Substitutions in a minibinder against a Paenibacillus cold shock domain

The target was a cold shock domain-containing protein from Paenibacillus.

Target sequence: MKTKGMVKWFSVKKGYGFVIGEDGQDAFVHWSNIKMDGFKALNDGVSVEYRLEPSDKGMIAKDITLVEEA

Starting binder sequence: SMSLLEKVEEIRELVENGNVEEAKEIFDEAVDEVSDDPEAMLEVAFYFGEFYDLVQEIKSGKGDEEELIKKMLKIVKDLEKFVKKLQ

In silico complex, binder last:
């Protein structure tokens, strides 16, 4: 199941950040879960799609891709 | 080098003094320090995510800063408890 949301913040230097879904749920992003070589384009507010994976600590975003318009 | 517990103490002091942006930077370093332990990194990163949101809220000028500071100190207390379990 794919979730739509946006980048809350992402640190290219540190390789991690967070996204927030349309329902307001935060999910942790690790650079290794970004499906394209475009993690430098995960600026604040960029629209993304991802799969949510639950963990004991919270939700993890997997298979992250940019949402393209047009 | 500053130990993980020393970073937690510095975060607490900075928050208590209203230096929330500096506290955020040290907190980010704490996440990096546990990055070799995926389970610990994940837990500390989620604490940081909550902390980050509170810093942004203070910067926006909305809400009660004193209440936001109290919430930040609660996160730091939870972080301290977790970090002590790692030792």
């Amino acid at each position: 199941m794919k979730t739509k949301g946006m980048v809350k913040w992402f640190s290219v230097k540190k390789g991690y950040g967070f996204v927030i879904g349309e329902d307001g749920q935060d999910a942790f992003v690790h650079w290794s879960n970004i499906k394209m070589d475009g993690f430098k384009a995960l600026n604040d507010g960029v629209s993304v799609e991802y799969r949510l994976e639950p963990s004991d600590k919270g939700m993890i975003a997997k298979d992250i891709t940019l949402v393209e318009e047009a | 080098s500053m130990s993980l517990l020393e970073k937690v103490e510095e975060i607490r002091e900075l928050v208590e003094n209203g230096n929330v942006e500096e506290a955020k930077e040290i907190f980010d370093e704490a996440v990096d320090e546990v990055s070799d332990d995926p389970e610990a990194m994940l837990e500390v990163a989620f604490y940081f995510g909550e902390f980050y949101d509170l810093v942004q809220e203070i910067k926006s000028g909305k809400g009660d800063e004193e209440e936001l500071i109290k919430k930040m100190l609660k996160i730091v207390k939870d972080l301290e408890k977790f970090v002590k379990k790692l030792q």

All structures and binding changes described here were predicted by computation, not measured.

1. The first step combined E39Q, F48M and D53N. The binder's Glu39 had grazed target Lys57, Phe48 had rested against target Trp9 and Tyr16, and Asp53 had formed a salt bridge with target Lys8. Carrying all three, the binder was predicted to bind worse than the starting design, which remained the baseline. Gln39 made no lasting contact, Met48 only brushed Tyr16, and Asn53 hydrogen-bonded to target Lys8 and Asp26. Losing either the aromatic packing or the salt bridge could have been responsible.

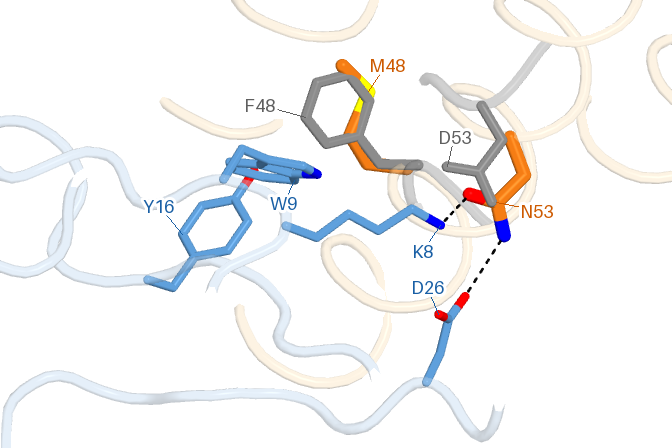
D53N and F48M beside target Lys8, Trp9, Tyr16 and Asp26, with old side chains gray, new ones orange and target residues blue. Here and below, any dashes link polar atoms that lie close in one sampled model; the text follows the consensus of the predictions, so the two can differ.

2. Next came E29Q, A45V and F48W. Glu29 had skimmed target Lys14, Ala45 had sat against target Phe28, and Phe48 against target Trp9 and Tyr16. Given these substitutions, the model expected greatly diminished binding. It could not place the binder reliably; the larger side chains at 45 and 48 may have crowded the interface.

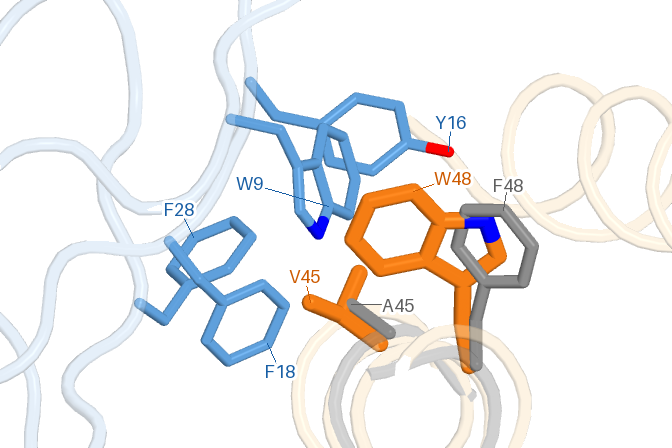
F48W and A45V, laid onto the earlier pose, with target Trp9, Tyr16, Phe18 and Phe28.

3. F46I replaced a ring that touched target Phe18, Phe28, Lys57, Gly58 and Met59. Predicted affinity worsened sharply, and no dependable binding mode emerged. A shorter, branched side chain probably could not span the gap between the target's aromatic strands and its loop.

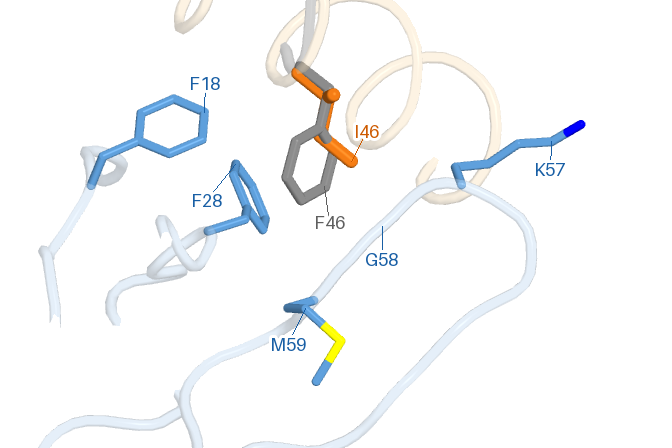
F46I with target Phe18, Phe28, Lys57, Gly58 and Met59.

4. This step combined L42I, E43N and F46I. Leu42 had contacted target Phe28, Lys57 and Ile60, Glu43 had paired with that lysine, and Phe46 had spanned strands and loop. With these substitutions, the binder was predicted to bind far worse than the baseline. Its placement was uncertain, but F46I alone had done as much, so this said little about the other two.

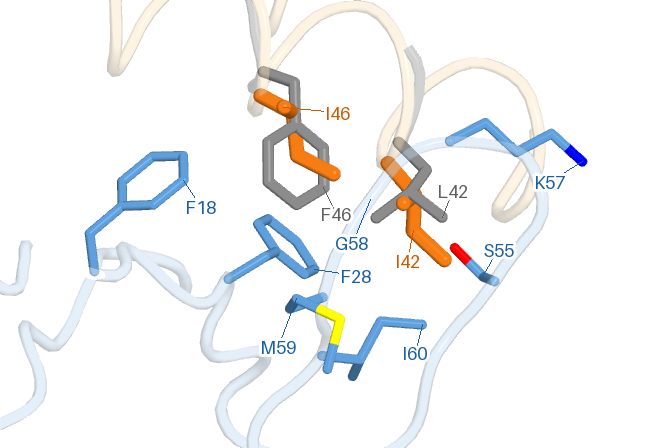
F46I and L42I with target Phe18, Phe28, Lys57 and Ile60.

5. L42N put a polar amide where leucine had met target Phe28, Lys57 and Ile60. Given L42N, the model expected much weaker binding and settled on no clear arrangement. The surface around Phe28 probably needed some nonpolar cover from this position.

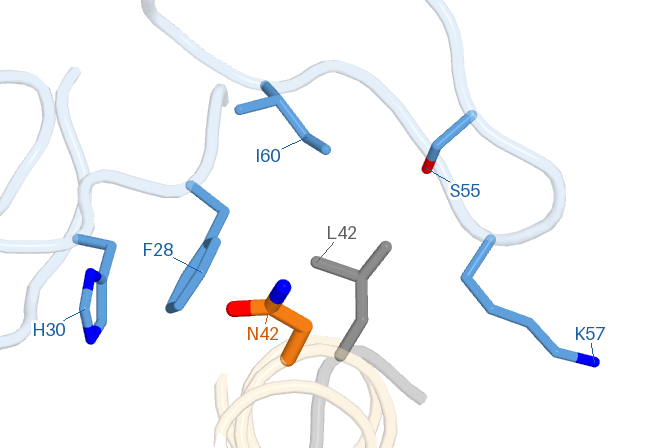
L42N with target Phe28, His30, Ser55, Lys57 and Ile60.

6. A45L enlarged the methyl group that lay against target Phe28. Computed affinity fell steeply, and the complex could not be modelled with confidence. The binder's third helix likely ran too close to the target here to accommodate leucine.

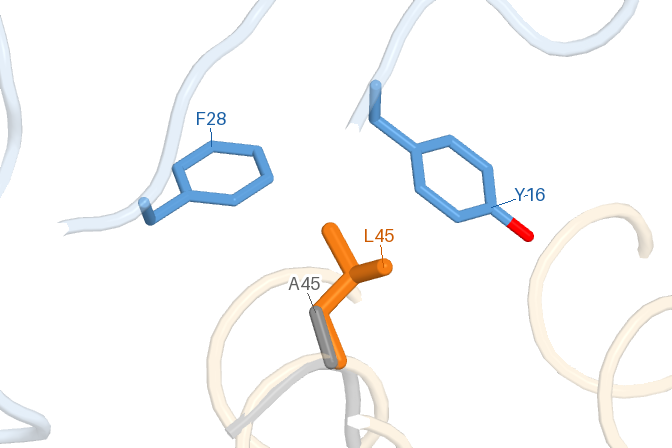
A45L with target Tyr16 and Phe28.

7. G49N added a side chain where glycine had scarcely reached target Lys8 and Phe18. Carrying G49N, the binder was predicted to bind better, and it became the baseline. Asn49 hydrogen-bonded to target Lys8 and Asp26 and leaned on Phe18, which binder Ala45 now also touched. The amide seemed to fill an empty spot while offering an acceptor to the lysine and a donor to the aspartate.

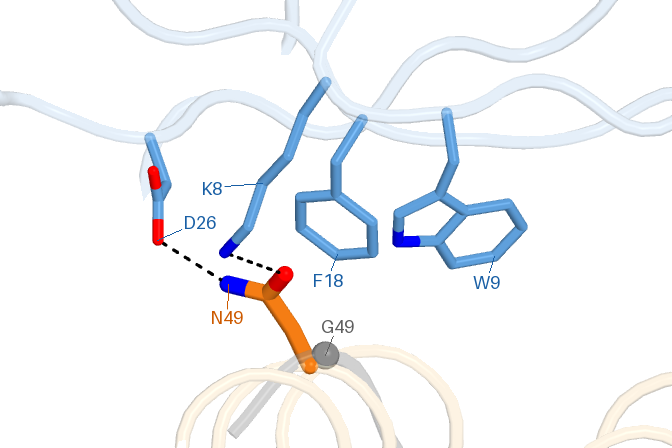
G49N with target Lys8, Trp9, Phe18 and Asp26.

8. D53Y replaced an aspartate that paired with target Lys8 but also lay near the like-charged target Asp26. Given D53Y, the model expected greatly diminished binding. Tyr53 found no stable partner, suggesting that the salt bridge had been worth more than any relief from repulsion.

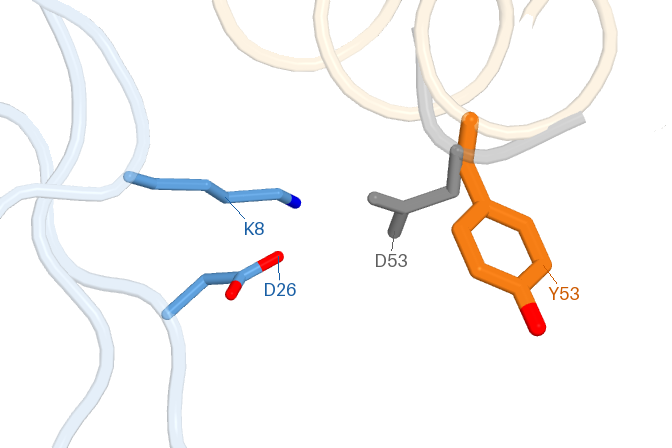
D53Y with target Lys8 and Asp26.

9. K77E reversed a charge on the binder's fourth helix, at a position with no sustained target contact. Predicted affinity was about the same, and the baseline was kept. Glu77 also stayed clear of the target, which probably explained the indifference.

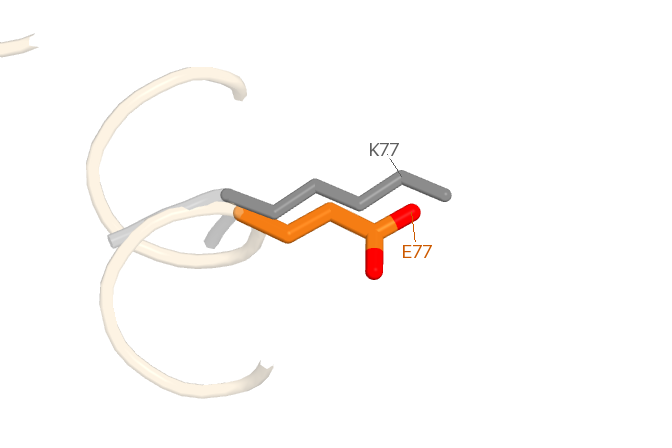
K77E, with no target residue near enough to be drawn.

10. L42D introduced a carboxylate where leucine had touched target Phe28, Lys57 and Ile60. Carrying it, the binder was predicted to bind far worse. Asp42 formed a salt bridge with Lys57 but let go of Phe28 and Ile60. Packing was also lost between binder Asp28 and target Lys14, and between binder Ala45 and target Phe18. The ion pair apparently could not repay the missing nonpolar contact.

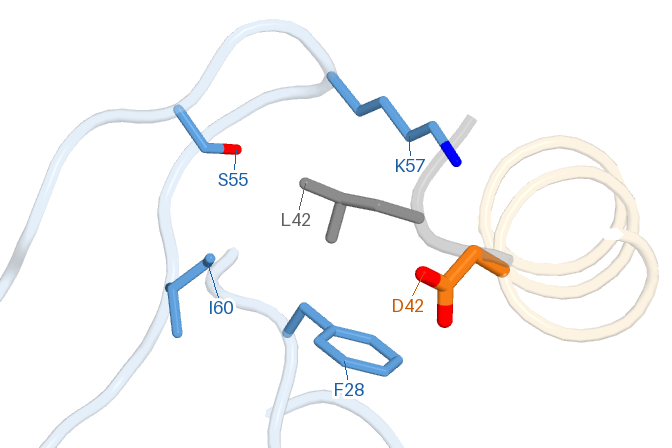
L42D with target Phe28, Ser55, Lys57 and Ile60.

11. M41I changed a methionine lying across target Tyr16 and Phe28. Given M41I, the model expected essentially unaltered binding, so the baseline stood. Ile41 kept only Tyr16, and binder Asp28 and Val31 lost their contacts with that tyrosine, while binder Asp32 gained salt bridges to target Lys13 and Lys14. Gains and losses may have cancelled.

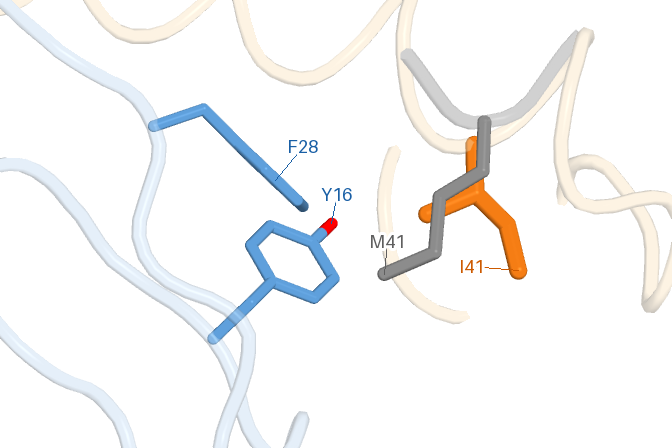
M41I with target Tyr16 and Phe28.

12. E43Y replaced the glutamate that lay along target Lys57 and paired with its charge. Modelled affinity was roughly maintained, and the substitution was not adopted. Tyr43 still rested on the lysine, suggesting that this salt bridge was dispensable when packing remained.

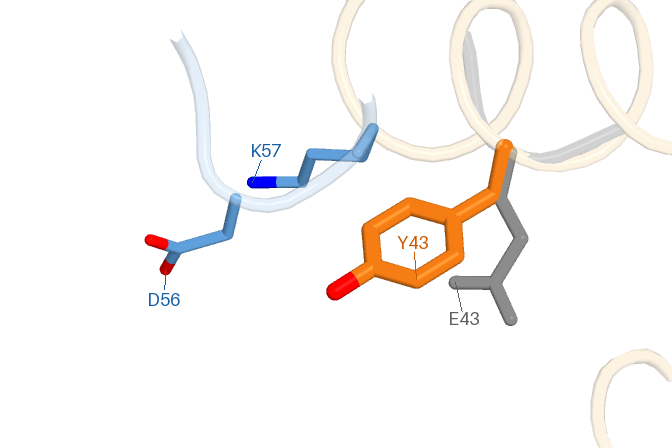
E43Y with target Asp56 and Lys57.

13. E29G removed a side chain that only grazed target Lys14. Carrying E29G, the binder was predicted to bind much like the baseline, which was retained. Gly29 remained a marginal contact, and binder Asp32 gained a salt bridge to Lys14. Position 29 appeared to contribute little.

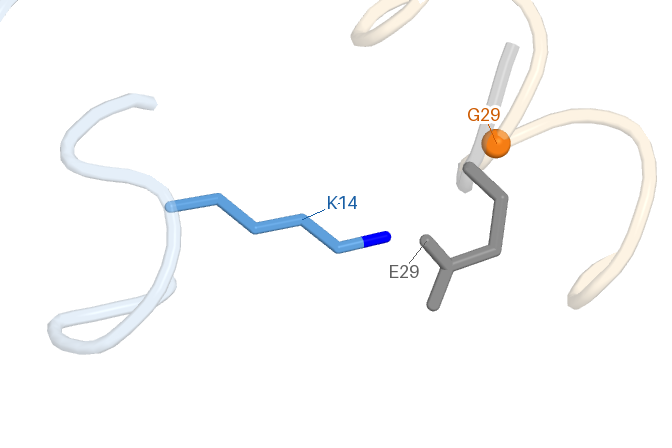
E29G with target Lys14.

14. Y52R exchanged a tyrosine that lay against target Lys8 and Trp9. Given Y52R, the model expected improved binding, and it joined G49N in the baseline. Arg52 stayed against Trp9, and binder Asn49 gained a hydrogen bond to the same tryptophan. That bond may have helped, as might a cation–π interaction between guanidinium and indole.

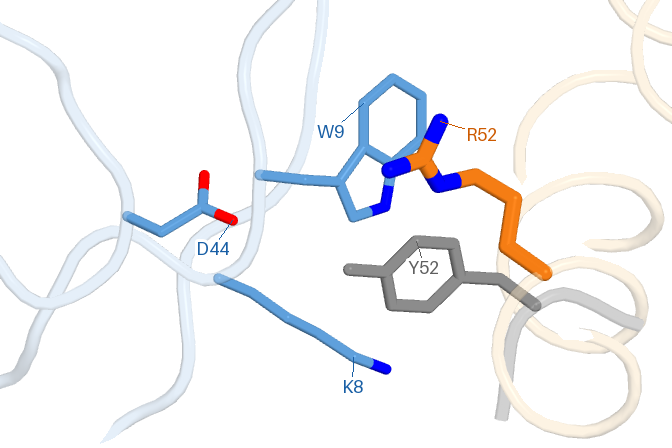
Y52R with target Lys8, Trp9 and Asp44.

15. M41F, L42T and E43N came together. Met41 had touched target Tyr16 and Phe28, Leu42 had met target Phe28, Lys57 and Ile60, and Glu43 had paired with Lys57. Predicted affinity improved, and all three entered the baseline. Phe41 contacted both target rings, Thr42 kept only Phe28, and Asn43 lay along Lys57 without a salt bridge. Binder Tyr47 now reached Lys57 too, although binder Glu39 approached the like-charged target Asp56 and binder Asp28 lost its hydrogen bond to Tyr16. Aromatic packing may have helped, and threonine's methyl perhaps gave Phe28 the cover that asparagine and aspartate could not, but no single substitution could be credited.

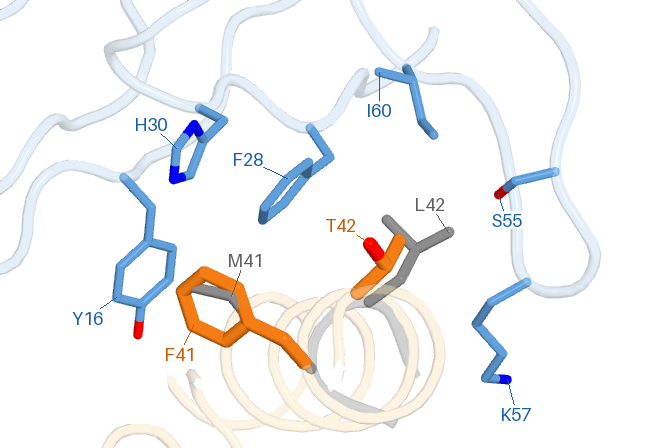
L42T and M41F with target Tyr16, Phe28, Lys57 and Ile60.

16. F46I was tried on this baseline, where Phe46 still touched target Phe18, Phe28 and Lys57 through Met59. Carrying it, the binder was predicted to bind worse. Ile46 held Phe18 and Lys57 but lost the rest. The penalty was milder than in step 3, perhaps because the intervening substitutions steadied the interface.

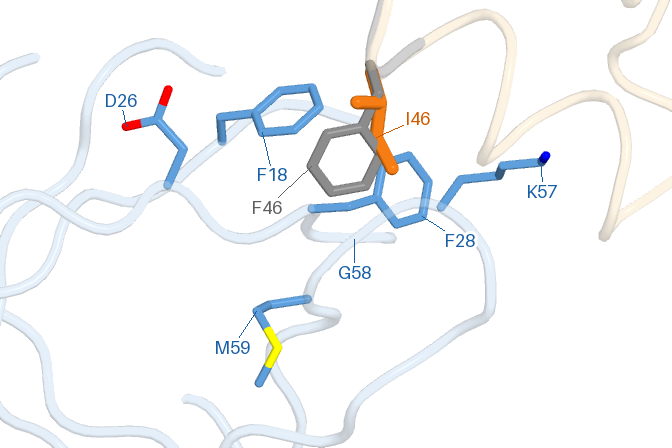
F46I with target Phe18, Asp26, Phe28 and Lys57 through Met59.

17. F46E put a charge in place of the same ring, between the target's phenylalanines and its Lys57 loop. Given F46E, the model expected severely diminished binding. Glu46 merely brushed target Phe18 and Lys57, and binder Tyr47 lost its hold on that lysine. A carboxylate was probably costly to bury in this largely nonpolar site.

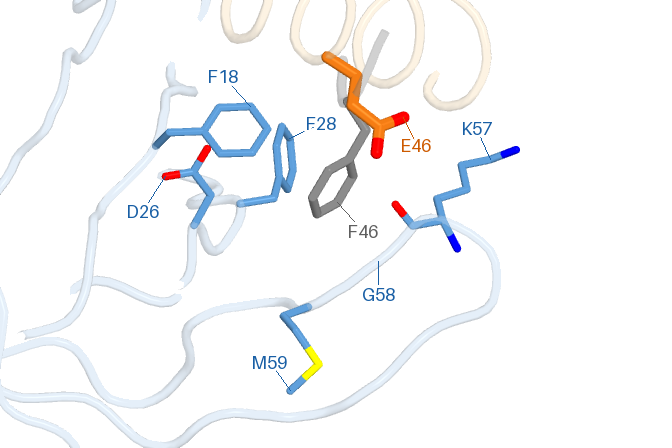
F46E with target Phe18, Asp26, Phe28 and Lys57 through Met59.

18. This step combined D28W, V31R and N43Y. Asp28 had held target Lys14 through packing, a salt bridge and a backbone hydrogen bond, Val31 had touched target Tyr16, and Asn43 had lain along target Lys57. Computed affinity worsened greatly, with no trustworthy placement of the binder. Tyrosine at 43 had been tolerated on an earlier baseline, so suspicion fell on the other two, which removed an acid and added bulk and positive charge near Lys14.

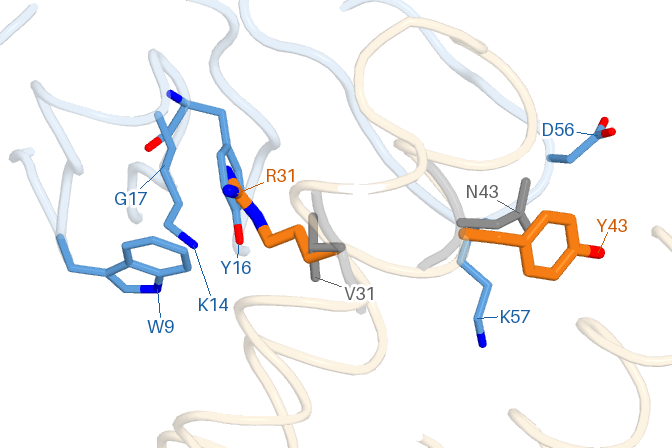
N43Y and V31R, laid onto the earlier pose, with target Trp9, Lys14, Tyr16, Asp56 and Lys57.

19. F41D, A45W and Y47D were made together. Phe41 had contacted target Tyr16 and Phe28, Ala45 had nestled among those rings and target Phe18, and Tyr47 had leaned on target Lys57. Carrying these substitutions, the binder was predicted to bind far worse. Neither aspartate kept a persistent contact, and Trp45 reached only Phe28. Lost aromatic packing and excess bulk at 45 were both plausible causes.

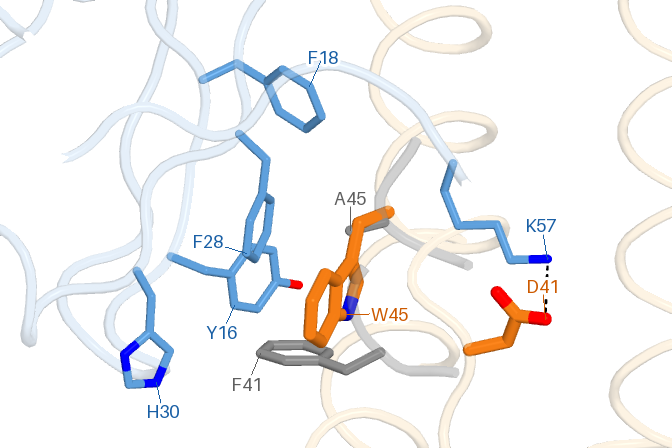
A45W and F41D with target Tyr16, Phe18, Phe28, His30 and Lys57.

The best design was the one from step 15, carrying M41F, L42T, E43N, G49N and Y52R. It was predicted to bind far better than the start, through a confidently modelled interface.

Final binder sequence: SMSLLEKVEEIRELVENGNVEEAKEIFDEAVDEVSDDPEAFTNVAFYFNEFRDLVQEIKSGKGDEEELIKKMLKIVKDLEKFVKKLQ

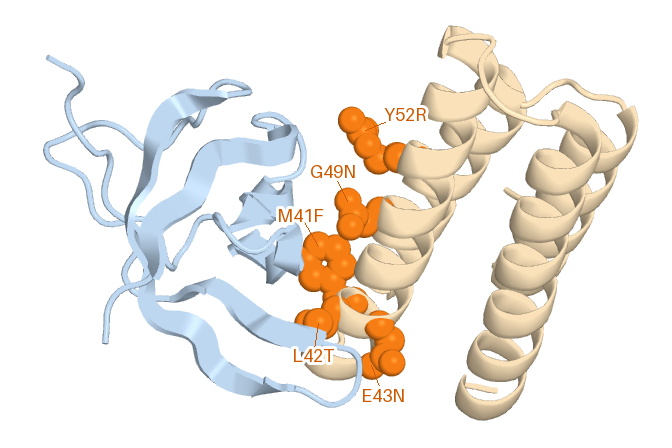
The final complex, with the target pale blue, the binder pale orange and the substituted side chains as orange spheres.

The predictions favored a helix laid closely over the target's aromatic face of Trp9, Tyr16, Phe18 and Phe28. On the binder, that meant phenylalanine at 46, a residue as small as alanine at 45, a hydrophobic side chain at 41, and some nonpolar contact at 42, from leucine or, alongside Phe41 and Asn43, threonine. Asparagine at 49 suited target Lys8, Trp9 and Asp26, while arginine at 52 and the retained Phe48 lay against Trp9. An acid at 53 was preferred opposite target Lys8. Binder Asp28 and Asp32 paired with target Lys14, though neither was tested alone, and positions 29, 43 and 77 tolerated the single substitutions tried. The predictions argued against bulk at 45, losing the ring at 46, asparagine or aspartate at 42, and giving up the salt bridge at 53.